Interviewer: What chemical problem does this site pose?

Designer: The target, a carboxymuconolactone decarboxylase-like domain-containing protein, presents helices with greasy side chains among charged ones, beside an extended tail with exposed backbone. A binder has to cover the nonpolar surface while compensating any polar groups it takes out of water. The structures and binding effects here are all model predictions, and experiments might show otherwise.

Interviewer: The target sequence is: MTARLDPFAAAPSLMKDWQRASLAINESMDPTLVGLVEIRASQINGCANCLNMHTVFARENGETEQRINLLCAWREAPCYTDRERAALGWAEVMTRLSEGHDRDAAYRGLEDHFTEEEQVKLTLILSVINGWNRIATGFGIWLEPAAVKATTTRAVS

The starting minibinder is: MLTVEYGDSRVEVYPSPDRLTLIAFVRDANGDLVIRTAEAPNRPGQAELYAYQVIYRVRRARR

Structure prediction before any mutation:
């Protein structure tokens, strides 16, 4: 598959700003939770690039194959906490905005488990991953994640 | 070479000698090499995406 265009060549300043904002937003919440909602949003949007990347990242951070594989059916799976289930419910309605899902019910689940600040952070995280899903699918981006390996065995202070 | 800095993380991306692949190096605040990636394909526009991918992975793993 050949990319339709290179967004960093076409709009370098805006893409760098977008990239830095993405990093800041993603760092604002627990990486396990962020990984789950990134994968689920990418499944819903059919973004193979983002799905491949974020499943690699989740595994590197200690996520299990069971929790990754069952995300497409998370409502039926017992392996998520109530807080994670609330975030996944919000990911569904925030990703499927045009489909008329019951946002009020999903938001009540969010209220039970997240502070107002965390509700905003989670919504921004979802906005960021949906934005990357659009950029990747829209421009035909495929970037294979290369394996990583520590090159020193000394402790980092 | 492309360098991306965010917080105390610095990622340097180099083309391989034959320029067919990219390799990323992650250095800590002291400049010591802590991570090296395997080679990734070197295609137009991929160095920036690759640098982002690497810095995101490293910072996520540290939290």
């Amino acid at each position: 598959m050949t990319a339709r265009l290179d967004p960093f060549a076409a709009a370098p300043s805006l893409m760098k700003d977008w990239q830095r904002a993405s990093l800041a937003i993603n760092e604002s919440m627990d990486p396990t939770l962020v990984g789950l909602v990134e994968i689920r949003a990418s499944q819903i949007n059919g973004c193979a690039n983002c799905l491949n990347m974020h499943t690699v990242f989740a595994r590197e951070n200690g996520e299990t194959e069971q929790r990754i594989n069952l995300l497409c059916a998370w409502r039926e799976a017992p392996c998520y906490t109530d807080r994670e289930r609330a975030a996944l419910g919000w990911a569904e309605v925030m990703t499927r905005l045009s489909e008329g899902h019951d946002r009020d019910a999903a938001y009540r689940g969010l209220e039970d488990h997240f502070t107002e600040e965390e509700q905003v952070k989670l919504t921004l995280i979802l906005s960021v991953i949906n934005g990357w899903n659009r950029i990747a699918t829209g421009f035909g981006i495929w970037l294979e994640p290369a394996a990583v390996k520590a090159t020193t065995t000394r402790a980092v202070s | 070479m492309l360098t991306v800095e965010y917080g105390d993380s610095r990622v340097e991306v180099y083309p391989s000698p034959d320029r067919l692949t990219l390799i990323a190096f992650v250095r800590d605040a002291n400049g010591d090499l802590v991570i090296r990636t395997a080679e990734a394909p070197n295609r137009p526009g991929q160095a920036e995406l690759y640098a982002y991918q690497v810095i995101y992975r490293v910072r996520r793993a540290r939290r």

How do they meet?

Designer: The binder's helix lies across the target's Phe8, Leu23 and Phe57, while its fourth strand pairs with the target's tail.

Interviewer: Should glycine in place of the binder's Arg59, with leucine in place of Arg60, be considered a gain-of-binding variant?

Designer: No, it is predicted to lose binding. These helix arginines form salt bridges with target Glu27 and Glu38, respectively, and without them no reliable complex emerges. Glycine may also loosen the helix. The starting design remains the parent sequence.

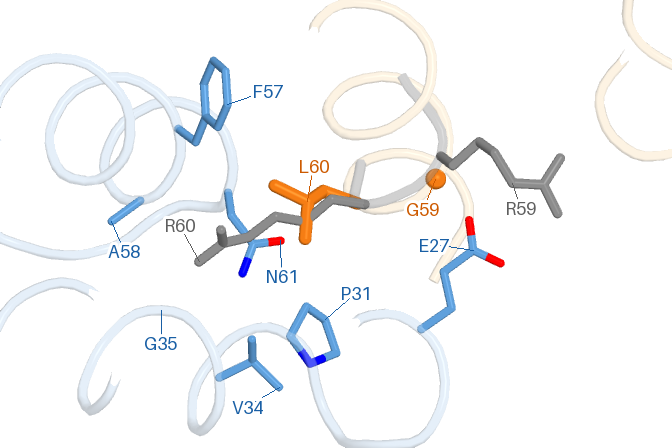
Glycine in place of Arg59 and leucine in place of Arg60, with old side chains gray, new ones orange, and target residues, including Glu27 and Pro31, blue. Only one of the repeated predictions is pictured each time, with dashes for its possible hydrogen bonds; the description keeps to bonds found in a majority of the models.

Interviewer: How do phenylalanine in place of Arg36 and leucine in place of Arg60 alter the interaction?

Designer: The predicted interaction is enhanced. On the fourth strand, position 36 trades a backbone hydrogen bond with target Lys149 for packing against Val148. Leu60 gives up the Glu38 salt bridge to rest against target Pro31 and Asn61, and binder Asp32 and Leu33 reach farther along the tail. Added nonpolar contact probably helps, though neither replacement can claim the credit alone. Both enter the parent sequence.

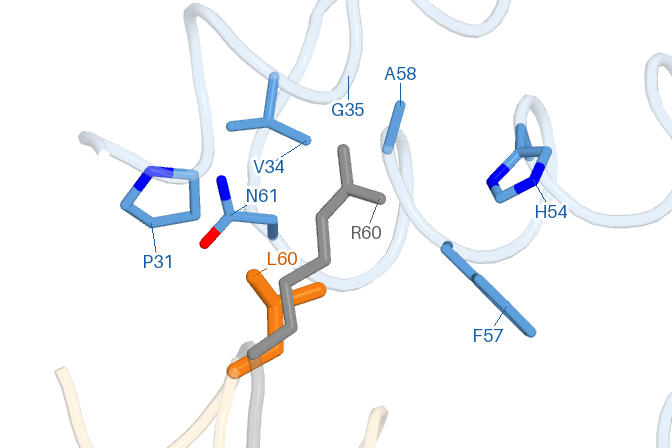
Leucine in place of Arg60, near target Pro31, Phe57 and Asn61.

Interviewer: Does leucine in place of Glu39, with aspartate in place of Arg57, bring stronger binding than the parent sequence?

Designer: No, predicted binding weakens greatly, with no dependable pose. Strand residue Glu39 pairs with the backbone of target Ala147 and the charge of Lys149, while helix residue Arg57 bridges to target Glu60. Both salt bridges become impossible, and aspartate may repel Glu60.

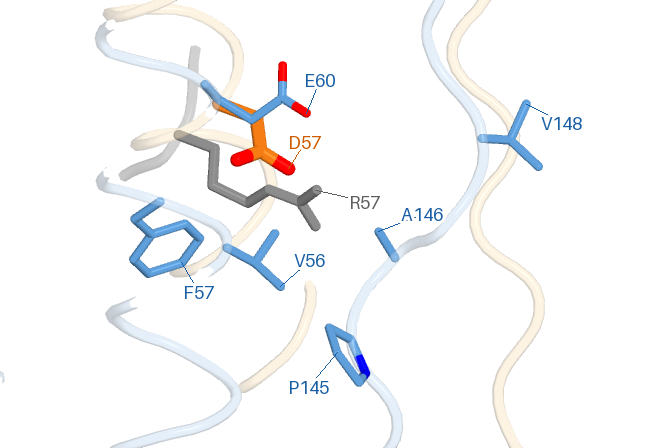
Aspartate in place of Arg57, near target Phe57, Glu60 and Ala146.

Interviewer: What's the effect of phenylalanine in place of both Tyr50 and Leu60?

Designer: Negative, the model says. In the helix, Phe50 keeps target Ala146 but loses Leu143 and the hydrogen bond to Glu144's backbone. Phe60 touches target Asn26 instead of Asn61, and the binder shifts. The missing hydroxyl or the added bulk could be responsible.

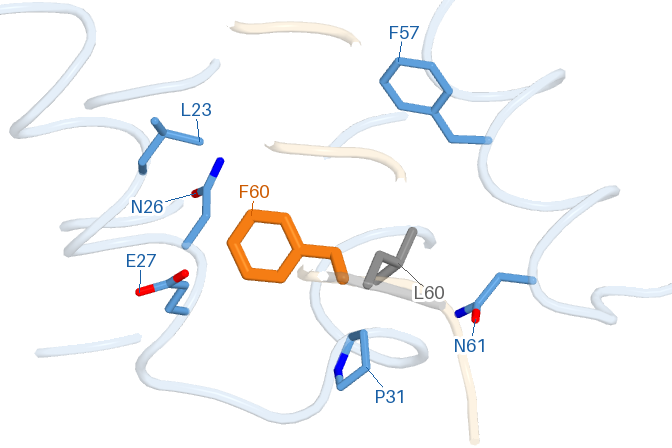
Phenylalanine in place of Leu60, near target Asn26, Pro31 and Asn61.

Interviewer: Does valine in place of Ile35, with methionine in place of Ile55, count as a gain?

Designer: No, a large loss is predicted, and the binder cannot be placed confidently. Ile35 bonds to target Thr152 through its backbone, and Ile55, on the helix, only grazes target Leu23. Those contacts don't explain such a drop.

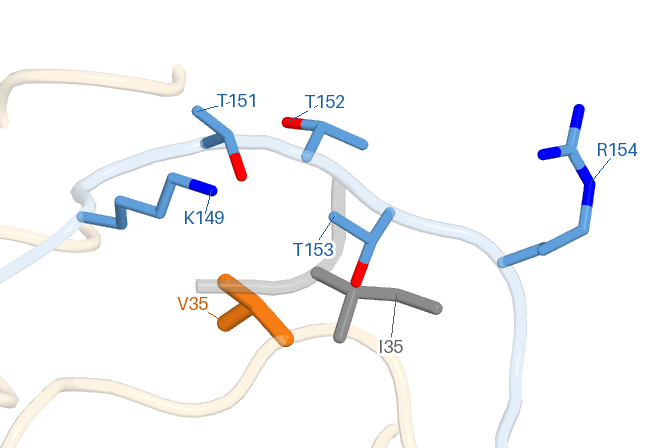
Valine in place of Ile35, near target Thr151, Thr152 and Thr153.

Interviewer: How does phenylalanine in place of Tyr6 alter the interaction?

Designer: It is diminished in the model. This first-strand ring still meets target Leu23 and adds Arg20, but no longer hydrogen-bonds to the backbone of Ala24. That suggests the hydroxyl is useful, although contacts along the tail also rearrange.

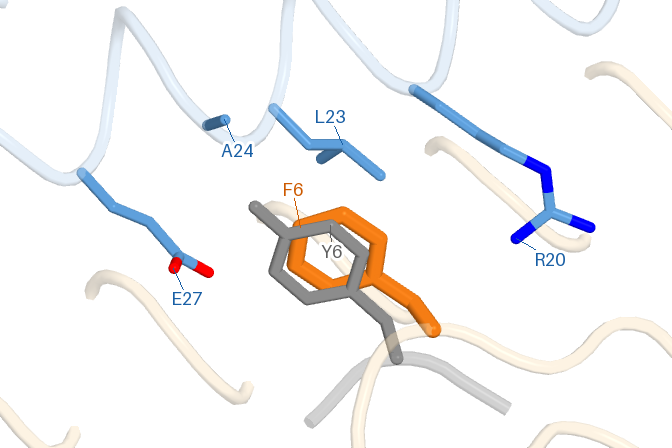
Phenylalanine in place of Tyr6, near target Arg20, Leu23 and Ala24.

Interviewer: Does valine in place of Ile35, with arginine in place of Phe36, strengthen binding?

Designer: No, computed binding weakens sharply. Arg36 recovers its backbone bond to target Lys149, Val35 takes over the Val148 contact, and binder Asp32 and Leu33 lose their hold near the tail's end. The strand appears to slip back toward its starting alignment.

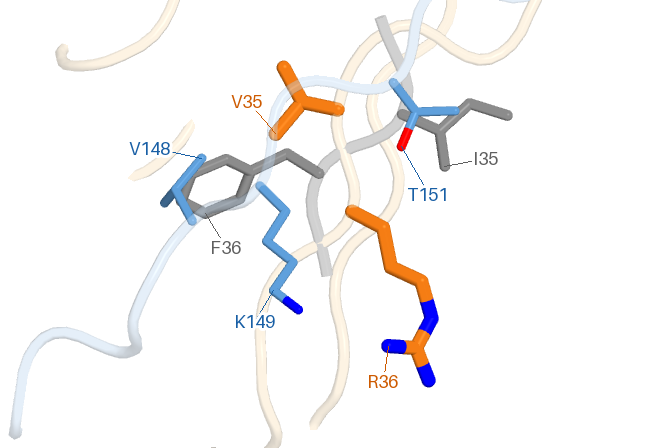
Valine in place of Ile35 and arginine in place of Phe36, near target Val148 and Lys149, with the old binder laid onto the new pose.

Interviewer: What's the effect of aspartate in place of Glu39 and lysine in place of Leu60?

Designer: Negative, by prediction. Asp39 loses the contacts with target Ala147 and Lys149, perhaps partly because it is shorter. Lys60 restores a salt bridge to target Glu38, yet the pair still falls behind.

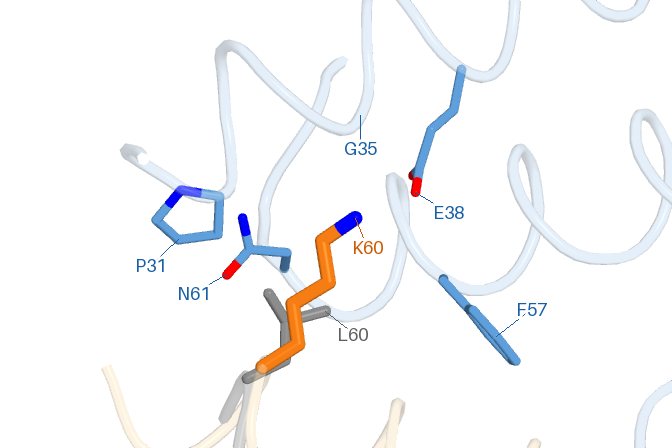
Lysine in place of Leu60, near target Pro31 and Glu38.

Interviewer: Is tyrosine in place of Arg59 a gain-of-binding replacement?

Designer: No, it is expected to lose binding. Tyrosine still lies against target Glu27 and hydrogen-bonds to its backbone, but the salt bridge is gone. A positive charge seems the better partner for that carboxylate.

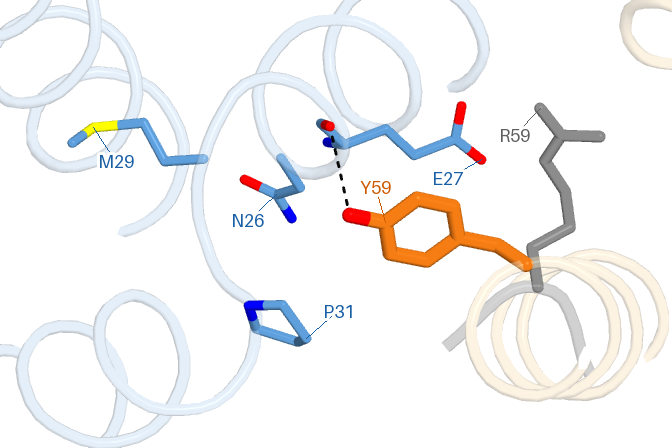
Tyrosine in place of Arg59, near target Asn26 and Glu27.

Interviewer: What happens to the interaction with methionine in place of Ile35 and tyrosine in place of Glu39?

Designer: It is greatly diminished in the prediction, leaving no trustworthy arrangement. Both original residues pair with the target's backbone, at Thr152 and Ala147. Tyrosine cannot replace the salt bridge to target Lys149, and methionine lacks isoleucine's strand-favoring branch, so either might unsettle the pairing.

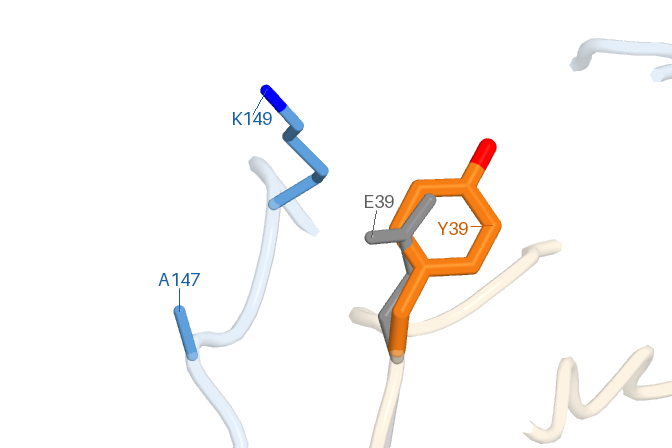
Tyrosine in place of Glu39, near target Ala147 and Lys149.

Interviewer: Does tyrosine in place of Ile55, with arginine in place of Tyr56, bring stronger binding?

Designer: No, modelled binding weakens. Tyr55 makes fuller contact with target Leu23, while Arg56 keeps Leu23, Asn26 and Phe57 and adds a salt bridge to target Glu38. Those gains don't explain the result. Burying a charge beside nonpolar residues may be costly, and some tail contacts disappear.

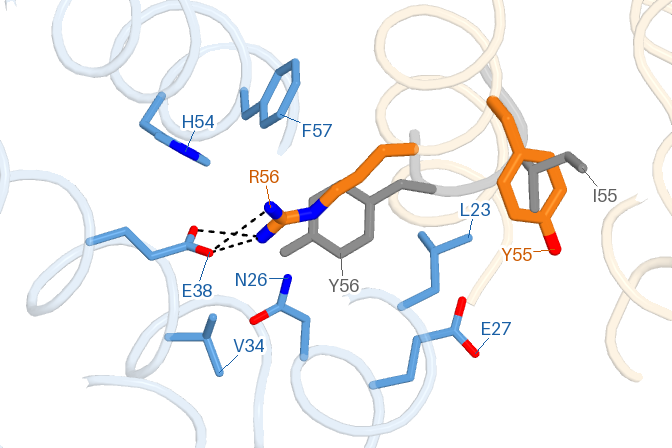
Tyrosine in place of Ile55 and arginine in place of Tyr56, near target Leu23, Glu38 and Phe57.

Interviewer: Briefly, what's the effect of arginine in place of Leu49?

Designer: Strongly negative, as computed, with no convincing complex. Leu49 sits on the helix against target Phe8 and Leu143. That oily patch probably cannot compensate arginine for the water its charge would have to shed.

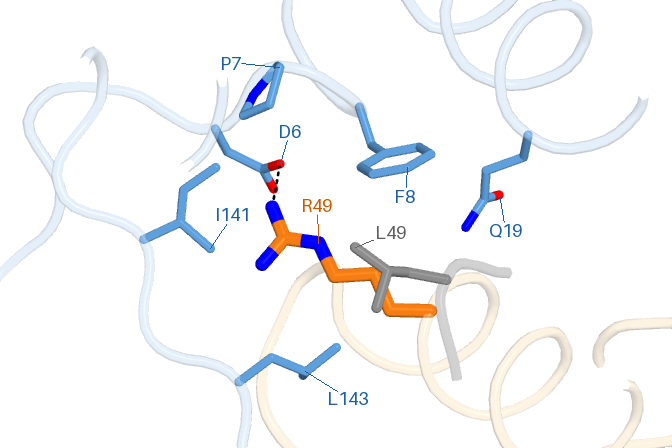
Arginine in place of Leu49, near target Phe8, Ile141 and Leu143.

Interviewer: Should glutamine in place of Asp32, with tryptophan in place of Gln53, be considered a gain?

Designer: No, predicted binding falls steeply, and the pose becomes uncertain. Asp32 holds the tail at target Thr153, Ala155 and Val156. Gln53, on the helix, fits against target Phe57 and Pro145 and bonds to Ala146's backbone. Tryptophan may be too large there, though the two effects can't be separated.

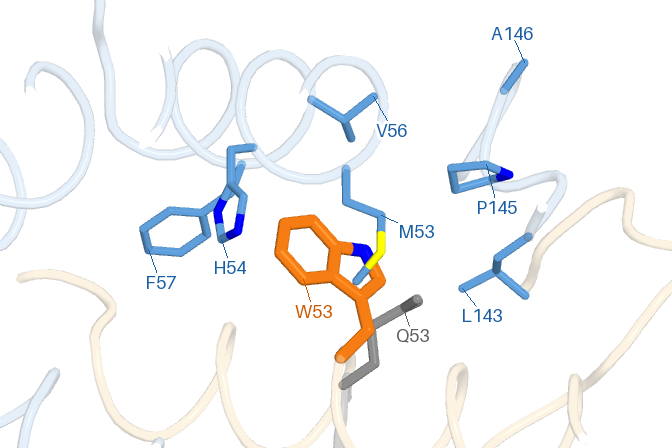
Tryptophan in place of Gln53, near target Phe57, Pro145 and Ala146.

Interviewer: How do threonine in place of Glu5 and arginine in place of Phe36 alter the interaction?

Designer: It is much diminished in the model, which finds no clear way to dock the binder. Glu5 bonds to target Arg20 through its backbone, as threonine also could. Losing the ring against target Val148 is a plausible cause, but this round doesn't isolate it.

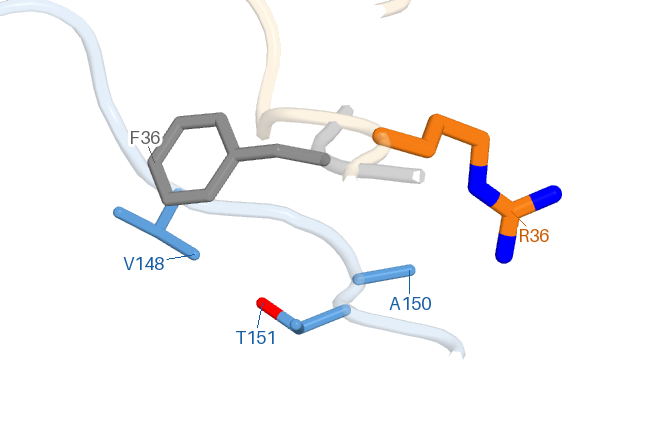
Arginine in place of Phe36, near target Val148 and Ala150, with the variant laid onto the earlier design's pose.

Interviewer: Does methionine in place of Phe36 bind more strongly than the parent sequence?

Designer: No, it is predicted to bind far more weakly, with no settled pose. Here position 36 changes alone. Being nonpolar is apparently insufficient beside target Val148, where a flat, rigid ring may steady the tail better than a flexible chain.

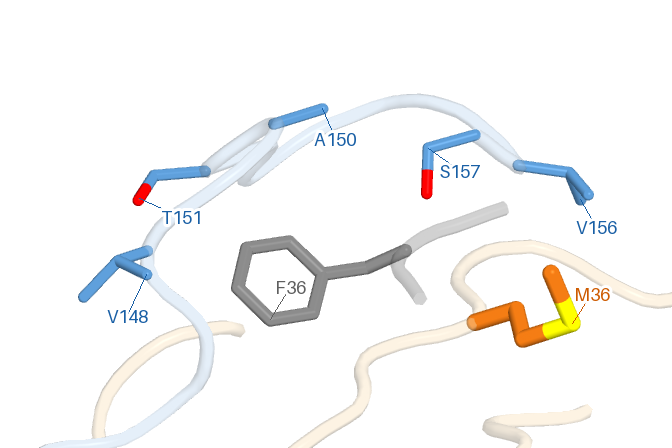
Methionine in place of Phe36, near target Val148, Ala150 and Thr151.

Interviewer: What's the effect of isoleucine in place of Gln53?

Designer: Very negative, by prediction. Isoleucine touches target Met53 and Phe57, but loses Pro145 and the hydrogen bond to Ala146's backbone, and the tail realigns. Glutamine seems valuable because it can both pack and satisfy a backbone polar group.

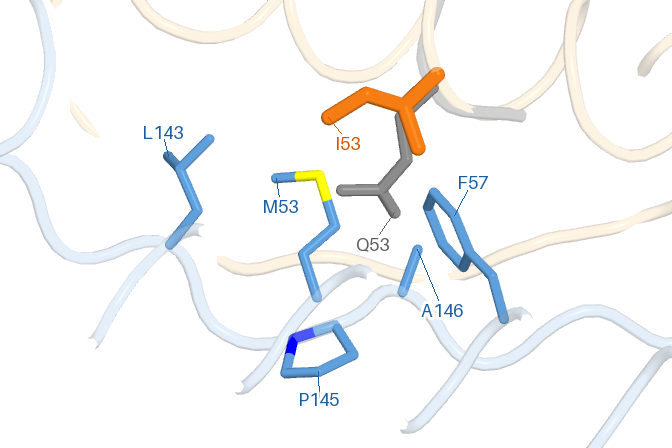
Isoleucine in place of Gln53, near target Met53, Phe57 and Ala146.

Interviewer: Is glycine in place of Pro44 a gain-of-binding replacement?

Designer: Yes, it is predicted to gain binding. This loop proline only brushes target Asp6, and glycine makes no lasting contact. Nearby, though, binder Gln46 gains a bond to the backbone of target Trp142, and Glu48 and Tyr52 settle against target Phe8, while Glu48 loses its salt bridge to target Lys16. A freer loop may let the helix seat better. Gly44 joins the parent sequence.

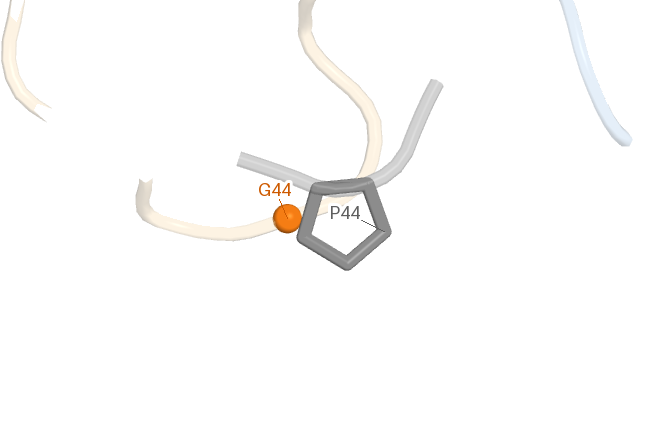
Glycine in place of Pro44, with no target residue close enough to be drawn.

Interviewer: How do valine in place of Ile35 and isoleucine in place of Tyr56 alter the interaction?

Designer: The computed interaction is enhanced, and both are kept. Ile56 retains target Leu23 and Phe57 while giving up Asn26, His54 and the hydrogen bond to Glu38. Position 35 moves its backbone pairing from target Thr152 to Thr151. Binder Phe36 adds target Ala150, and binder Ala38 and Arg57 reach Val148. Smaller side chains may allow a closer fit, but Val35 also appears in two much poorer variants, so the credit belongs to the pair.

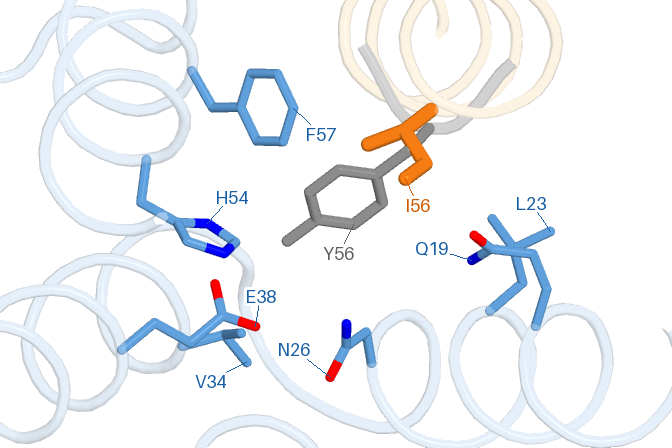
Isoleucine in place of Tyr56, near target Leu23, Glu38 and Phe57.

Interviewer: Which design comes out best overall?

Designer: The one carrying Val35, Phe36, Gly44, Ile56 and Leu60. It has a confidently modelled interface and is predicted to bind far better than the start.

Its sequence is: MLTVEYGDSRVEVYPSPDRLTLIAFVRDANGDLVVFTAEAPNRGGQAELYAYQVIIRVRLARR

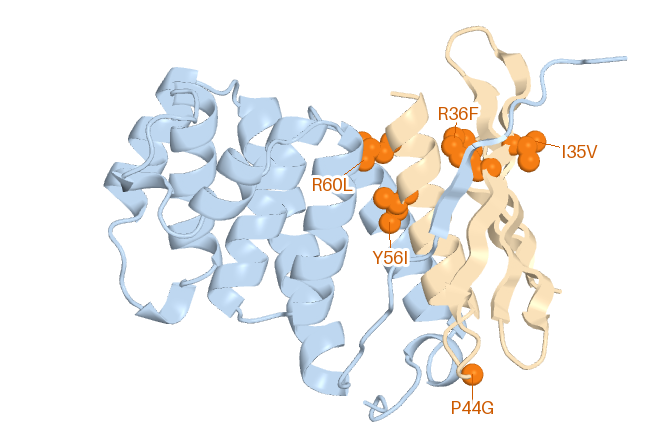
The whole final complex, with the target pale blue, the binder pale orange and side chains that differ from the start as orange spheres.

Interviewer: So what does this target want from a binder?

Designer: The predictions favor a helix with a nonpolar face: Leu49 against the target's Phe8 and Leu143, Ile56 against its Leu23 and Phe57, and Leu60 against its Pro31. They also favor glycine at 44 in the preceding loop, and a strand paired with the tail, with Phe36 covering target Val148 and Ala150.

Around that core, they favor polar groups with specific partners. The binder's Tyr6 and Gln53 bond to target backbone, and Arg59 meets target Glu27. Binder Glu39, Tyr50 and Arg57 also look worth keeping, though that evidence comes only from paired replacements.

They argue against arginine at 49, a flexible chain instead of the ring at 36, and trading away the hydrogen bonds at 6 and 53 or the charge at 59 for packing alone.